# Fitting a nanobody to a CAP domain surface

A surface that mixes aromatic rings, charged side chains and exposed backbone poses a chemical problem: a binder must cover the greasy parts without leaving polar groups unpartnered. Here that surface belongs to a CAP domain-containing protein from Robertkochia, and the binder is a nanobody. Every structure and binding verdict below is computed, not measured.

Target: MNAPIFKDTVRLCFLSMLGCILFSCSPDPGEELYVPHAEVVTDLQSEVFELINAHRDSLGLNPLTNLDLAYLKAEEHTEYMIASGKVSHDFFYDREAYLVAHADAEQVAENVAFAFSTAKGVVKAWLESPSHKSIIEGDFSHASICAMKGSDGSYFYTHLFIKK

Starting nanobody: QVKLEESGGGSVQAGGSLRLSCAASGHISSLGIWGWFRQVPGKEREGVARIVTETGGTWYADSVRDRFTISQDNAKNTVYLQMNSLKLEDTAIYYCTLLAVSLSNPGDIIDVWGQGTQVTVSS

The two are predicted to dock like this:
């Protein structure tokens, strides 16, 4: 049996690696090694929020109220999508778990999009998609939308919907 | 169904140049992002360059900045990668990608990849 005792050697190697690594040792699937250059487009995301609530009002549904912890998660995911150049629901279960644990969420849903430079454009596109429309018209109490523009001029959107 | 066809790969000596082309077949939206990725066998894929179809805005990985140029011809549904001052470490399989808004369901995204083209840089 040639299993060496690693306690001190492993801890020293770990500390040395930590001391030499000022950045991530290995990227996770959801992280990039470069710092993304992205800006929140405040007017754009505010208009999306208003249009979604206007649509819900036209159907007699309750308005959705912003939830700061959900906005934080929407912003994080939007930054991830810009950095990766992909539109995805990657790590959705982590966002859901966070909101269940920290915001008393009972249900969480998510719509994502890219490319549209106007709020009317992205909202129209979501409403023309049955799966995205179903989420917009769903039984939720809160929502948070993040819209960001990357340094390459691309637009990305994350819209989280929460039932508390 | 949208398909991507890459061409222009091959072998070149270090310091040389190659131009990759990738054409999309089928009907695609003007709203999208073209990308080039590369993969050394046994390693993870890495992004090389991308261009936003509507604005022409670009991004480059630091390892290729100032040596590679991405460009597009939207009339031909084609993206190009001009690779200059090639180095041994540029040897990889290069993949063309297109992320585009679906014309059938505009809230949906298409994300297609080419089959890859080999670039080999020798000393």
């Amino acid at each position: 049996m040639n299993a060496p005792i690693f306690k001190d050697t492993v801890r020293l190697c770990f500390l040395s690696m930590l001391g030499c690594i000022l950045f991530s040792c290995s990227p996770d699937p959801g992280e990039e090694l470069y710092v993304p250059h992205a800006e929140v487009v405040t007017d754009l995301q505010s208009e999306v929020f208003e249009l979604i609530n206007a649509h819900r009002d036209s159907l007699g549904l309750n308005p959705l109220t912003n939830l700061d912890l959900a906005y934080l998660k929407a912003e994080e995911h939007t930054e991830y999508m810009i950095a990766s150049g992909k539109v995805s629901h990657d790590f959705f279960y982590d966002r859901e778990a966070y909101l269940v644990a920290h915001a008393d969420a009972e249900q969480v849903a998510e719509n994502v999009a890219f490319a549209f430079s106007t709020a009317k454009g992205v909202v129209k596109a979501w409403l023309e998609s049955p799966s995205h429309k179903s989420i917009i018209e769903g039984d939720f109490s809160h929502a948070s939308i993040c819209a960001m523009k990357g340094s390459d001029g691309s637009y990305f959107y994350t819209h989280l919907f929460i039932k508390k | 169904q949208v398909k991507l066809e890459e061409s222009g790969g091959g072998s070149v000596q270090a310091g040389g140049s190659l131009r990759l082309s990738c054409a999309a077949s089928g009907h695609i939206s003007s709203l999208g992002i073209w990308g080039w990725f590369r993969q050394v066998p046994g390693k993870e894929r890495e992004g090389v360059a991308r261009i936003v179809t509507e604005t022409g805005g670009t991004w480059y990985a630091d390892s290729v900045r100032d040596r590679f140029t991405i460009s597009q011809d939207n009339a031909k549904n084609t993206v190009y990668l001009q690779m200059n001052s090639l180095k041994l470490e540029d040897t990889a399989i290069y993949y063309c990608t297109l992320l585009a808004v679906s014309l059938s369901n505009p809230g949906d995204i298409i994300d297609v990849w080419g089959q890859g083209t080999q670039v080999t840089v020798s000393s």

Numbering runs sequentially along each chain, not by an antibody scheme. Each round tries swaps on the baseline, the best design so far.

## CDR1 and CDR2

Does G57P make a better, worse or equivalent binder? Worse, by prediction. The binder's Gly57 only grazes the target's Asp152, and with proline the complex cannot be modelled reliably. CDR2 may need glycine's small size or backbone freedom here.

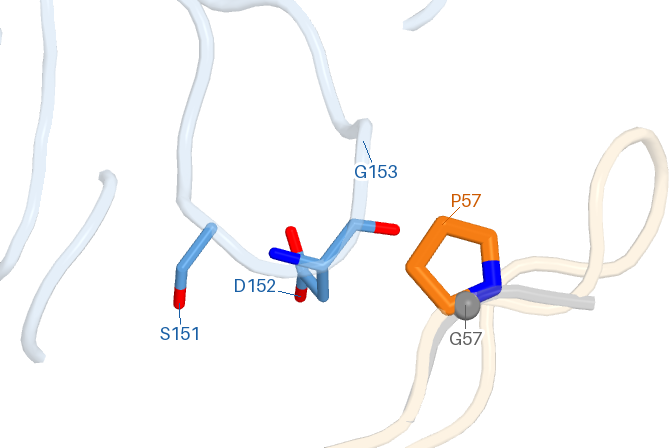
G57P overlaid on the baseline pose near the target's Asp152, with the old side chain gray, the new one orange and target residues blue. In every panel, a dashed line is a polar contact in that particular model; the discussion ignores those that don't recur across predictions.

Does I33M hurt binding? No, it is predicted to help greatly, and it enters the baseline. In CDR1, Ile33 rests against the target's Phe114 and Phe156, whereas Met33 lies on Phe114 and Gly85. The binder's Trp59 also gains the target's Val35 and Pro36, although the binder's Asp108 loses its hydrogen bond to the target's Ser129. A flexible, unbranched side chain may let the whole interface settle better.

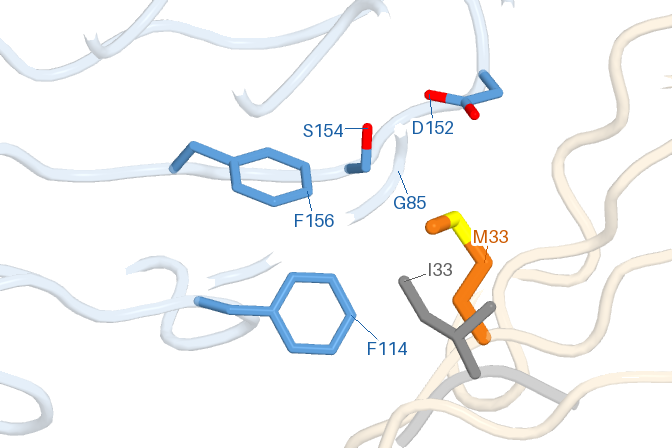
I33M with the target's Gly85, Phe114 and Phe156.

Is binding increased, decreased or unchanged by W59P? Predicted binding is sharply decreased. The binder's Trp59 covers the target's Tyr34, Val35 and Pro36, while the variant finds no dependable placement. Proline probably offers too little surface and may distort the backbone.

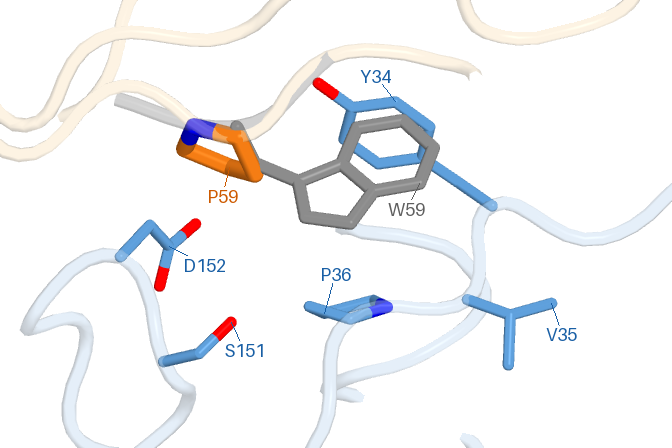
W59P overlaid on the baseline pose beside the target's Tyr34, Val35 and Pro36.

## CDR3 and its partners in CDR2

What do T58D, L99Y and V101E do to affinity? They greatly reduce predicted affinity, leaving the pose uncertain. In the baseline, Thr58 skims the target's Asp152, Leu99 sits against its Val87, Phe114 and Phe156, and Val101 meets its Phe116. Placing acids beside an acid and a hydrophobic ring could be costly, but no swap can be blamed individually.

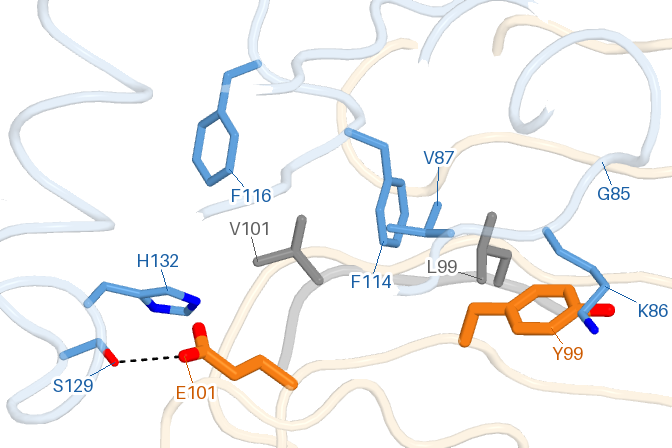
L99Y and V101E with the target's Val87, Phe114 and Phe116.

How does a binder with L99F, D108S and I109L compare? It is predicted to be far worse, with no trustworthy pose. The binder's Leu99 and Ile109 share the target's Val87 and Phe114, while its Asp108 makes only glancing contact. Both replacements on that patch remain hydrophobic, so shape may matter as much as greasiness.

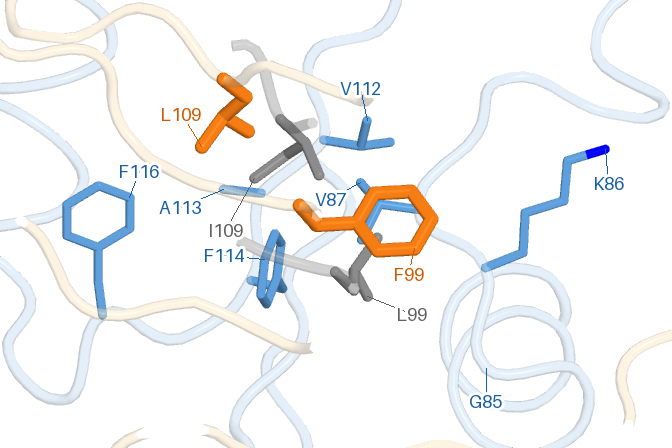
L99F and I109L with the target's Val87 and Phe114.

Do T55R, L99M and P106D hurt binding? Yes, severely in the prediction, and the docking becomes unreliable. Arginine might pair with the target's Asp152, which the binder's Thr55 brushes. However, the round also alters Leu99 and puts a charge where the binder's Pro106 leans on the target's Ala125, so the cause is unresolved.

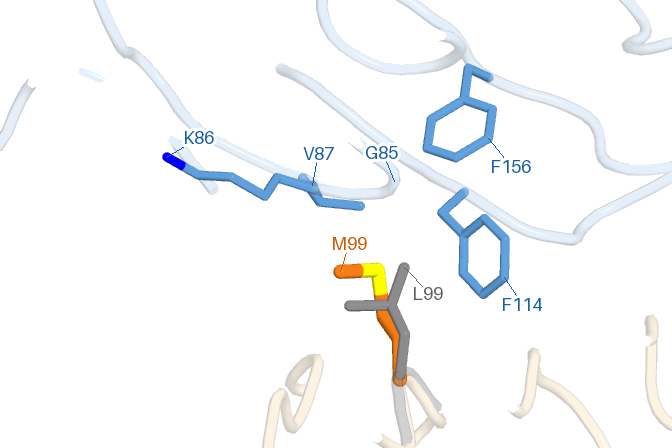
L99M overlaid on the baseline pose near the target's Val87, Phe114 and Phe156.

Which way does binding move with R50L, L99I and G107D? Far downward, as computed, without a credible pose. The binder's Arg50 forms a salt bridge with the target's Asp152 and a hydrogen bond to its Ile82 backbone, and a leucine side chain can do neither. The reshaped position 99 or the new acid near the target's Ala125 may also contribute.

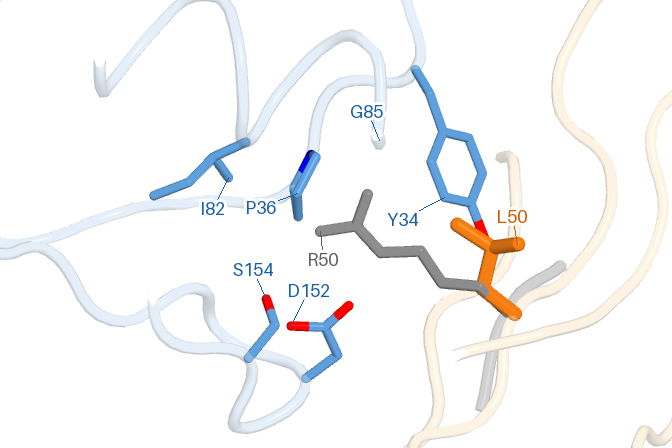
R50L overlaid on the baseline pose near the target's Ile82 and Asp152.

What happens to affinity with R50G, V52R and D108G? Predicted affinity falls steeply, and the binder's position is left in doubt. Arg50 disappears, and an arginine replaces the binder's Val52, which nestles against the target's Asp152 and Ser154. Nearby positive charge apparently cannot stand in for the original geometry, though D108G complicates that inference.

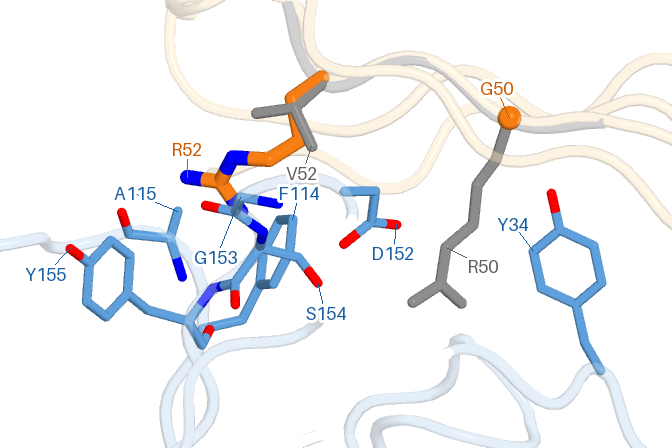
R50G and V52R overlaid on the baseline pose near the target's Asp152 and Ser154.

## Around the aromatic contacts

Do L31Y, W59Y and V101T give a better, worse or equivalent binder? A much worse one is predicted, with no settled pose. The binder's Leu31 and Val101 both touch the target's Phe116, and these swaps change both while shrinking the ring at 59. Disturbed packing around Phe116 is plausible but unproven.

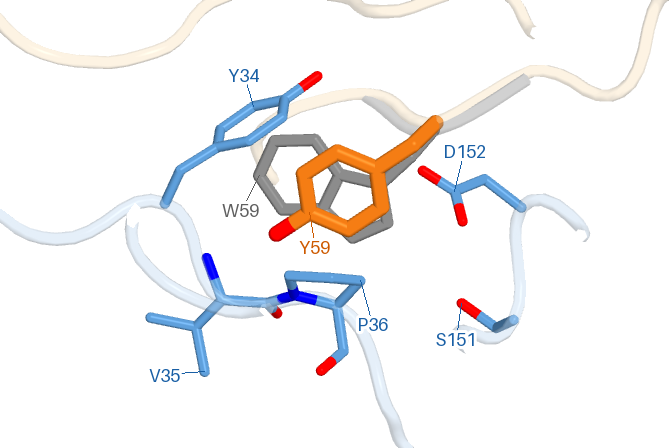
W59Y overlaid on the baseline pose beside the target's Tyr34 and Pro36.

Do W59Y, N105Y and I109W hurt binding? No, they are predicted to help, and all three join the baseline. Tyr59 keeps the target's Tyr34 and Pro36, so tyrosine is tolerable there. Tyr105 stacks against the target's Pro130, where asparagine only brushed nearby residues. Trp109 retains the target's Val87, trades Phe114 for Val112, and donates a hydrogen bond to the Val87 backbone, which isoleucine's side chain cannot do. The credit belongs to the group.

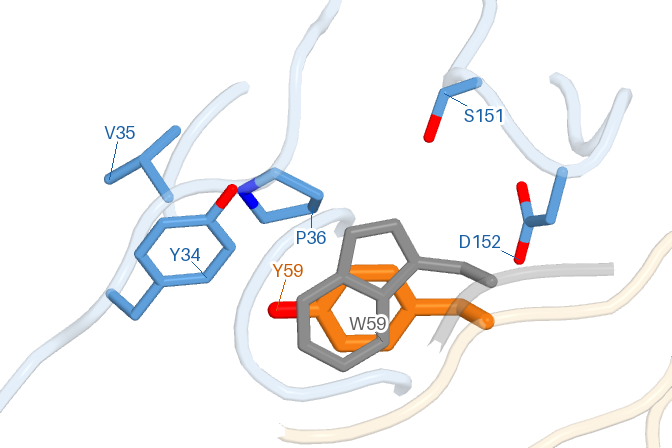
W59Y with the target's Tyr34, Val35 and Pro36.

Is binding increased, decreased or unchanged by A100Y? Essentially unchanged, by prediction, so the baseline stands. At this CDR3 position, alanine and tyrosine alike scarcely reach the target's Phe114, and the added ring seems to find nothing to cover.

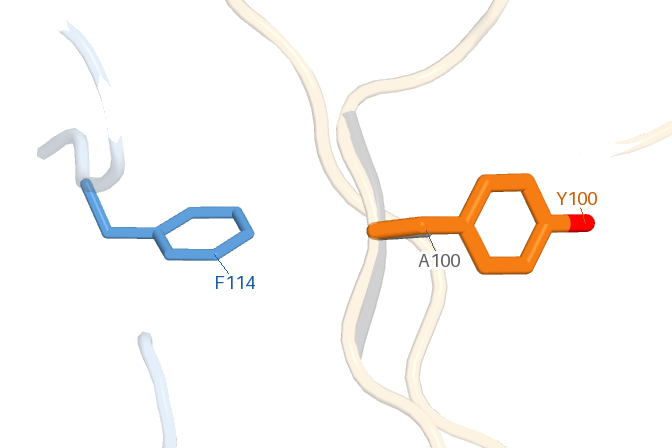
A100Y with the target's Phe114.

What does G57H do to affinity? It greatly reduces predicted affinity. The binder's His57 presses against the target's Asp152 more than glycine does, so the added contact does not explain the loss. Together with the proline result, this suggests that the loop prefers glycine.

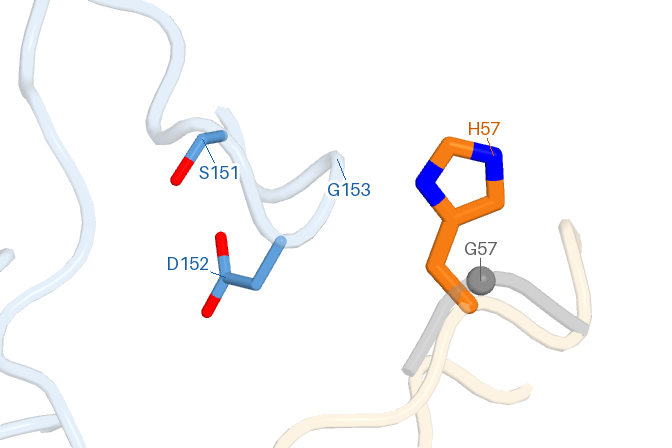
G57H with the target's Ser151, Asp152 and Gly153.

How does a binder with Y59V, Y105W and D108A fare? Worse, according to the prediction. Val59 keeps the target's Tyr34 and Pro36 and adds Asp152, but Trp105 loses the target's Pro130, and Ala108 cannot make aspartate's hydrogen bond to the target's His132. These CDR3 losses may outweigh small gains by the binder's Thr55 and Pro106.

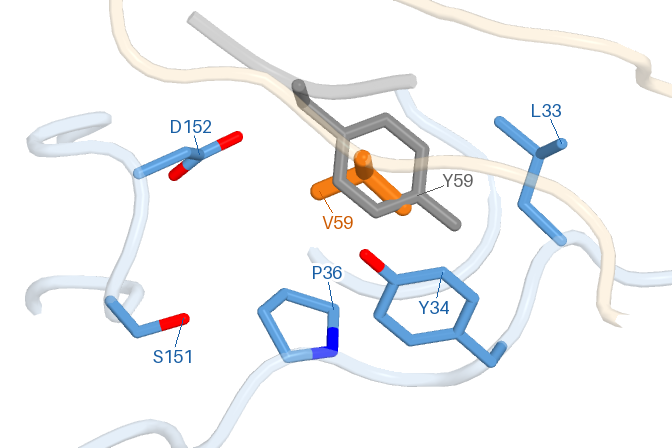
Y59V with the target's Tyr34, Pro36 and Asp152.

## CDR3 at the target's Lys86 and Val87

Does L99Y alone hurt binding? Yes, predicted binding suffers badly. Tyr99 hydrogen-bonds to the target's Val87 backbone but gives up leucine's packing against Val87 and Phe156. The pose shifts, Trp109 loses its own bond to that backbone, and Tyr105 leaves the target's Pro130. A new salt bridge from the binder's Asp111 to the target's Lys86 does not compensate. This site seems to fit leucine's shape closely.

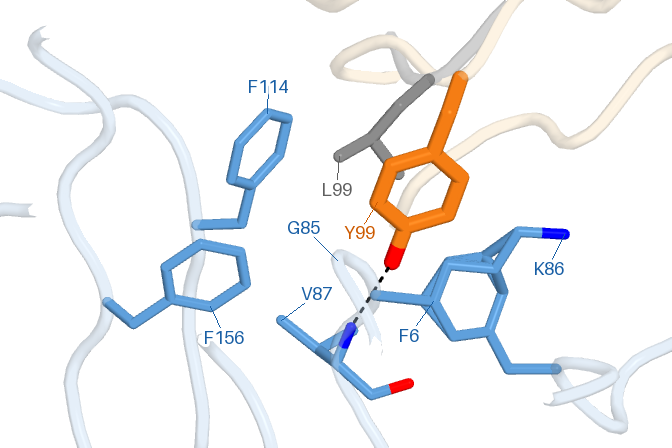
L99Y with the target's Lys86, Val87, Phe114 and Phe156.

Which way does binding move with L99M, V101L and W109I? Computed binding drops heavily, and the pose shifts. Of leucine's partners, Met99 retains only the target's Lys86, and Ile109 makes no lasting contact. Leu101 adds a backbone hydrogen bond with the target's Phe114, but uncovering Val87 probably costs more.

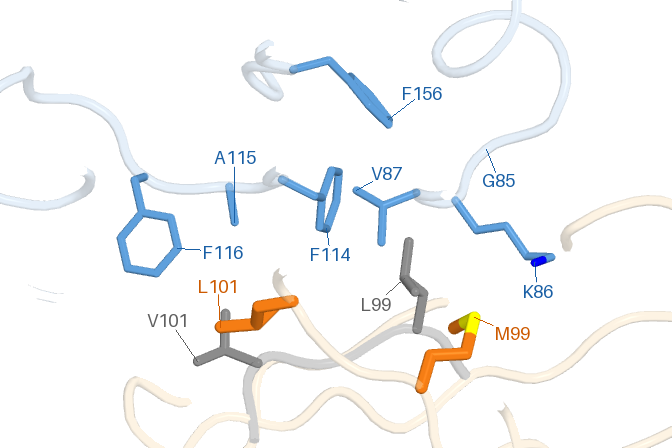
V101L and L99M with the target's Lys86, Val87, Phe114 and Phe116.

What do A100Y, V101N and D111N do to affinity? They raise predicted affinity and enter the baseline. Asp111 only skirts the target's Lys86, whereas Asn111 lies against it and hydrogen-bonds to the Val87 backbone. The binder's Trp109 gives up that bond and moves onto the target's Ala115 and Phe116 as Asn101 withdraws from the aromatic patch. Tyr100 makes no persistent contact and is neutral alone, which points to the asparagines without separating them.

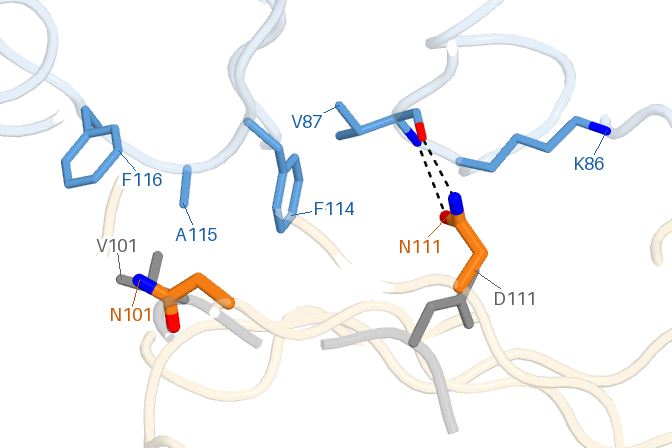
V101N and D111N with the target's Lys86, Val87, Phe114 and Phe116.

## What this surface asks of a binder

The best design carries I33M, W59Y, A100Y, V101N, N105Y, I109W and D111N. It has a confidently modelled interface and is predicted to bind far better than the starting nanobody.

Final nanobody: QVKLEESGGGSVQAGGSLRLSCAASGHISSLGMWGWFRQVPGKEREGVARIVTETGGTYYADSVRDRFTISQDNAKNTVYLQMNSLKLEDTAIYYCTLLYNSLSYPGDWINVWGQGTQVTVSS

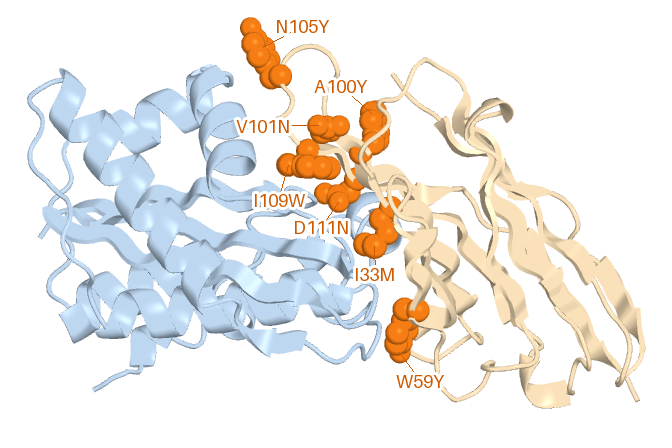
The final complex, with the target pale blue, the binder pale orange and side chains changed from the start as orange spheres.

The predictions favor hydrophobic cover for the target's Val87, Phe114 and Phe116, supplied by the binder's Leu31, Met33, Leu99 and Trp109. Single swaps support methionine at 33, leucine at 99 and glycine at 57 most directly.

Around that core, with evidence largely from grouped swaps, they favor an aromatic residue at 59 against the target's Tyr34 to Pro36, and Tyr105 against its Pro130. The favored polar pairings are the binder's Arg50 with the target's Asp152 and Ile82 backbone, Asp108 with its Ser129 and His132, and Asn111 with its Val87 backbone.

The predictions argue against proline at 57 or 59, histidine at 57, and tyrosine at 99. Every variant that replaces Leu99 or Arg50 fares far worse, usually alongside other swaps. A new contact is also best avoided when it displaces the packing around it.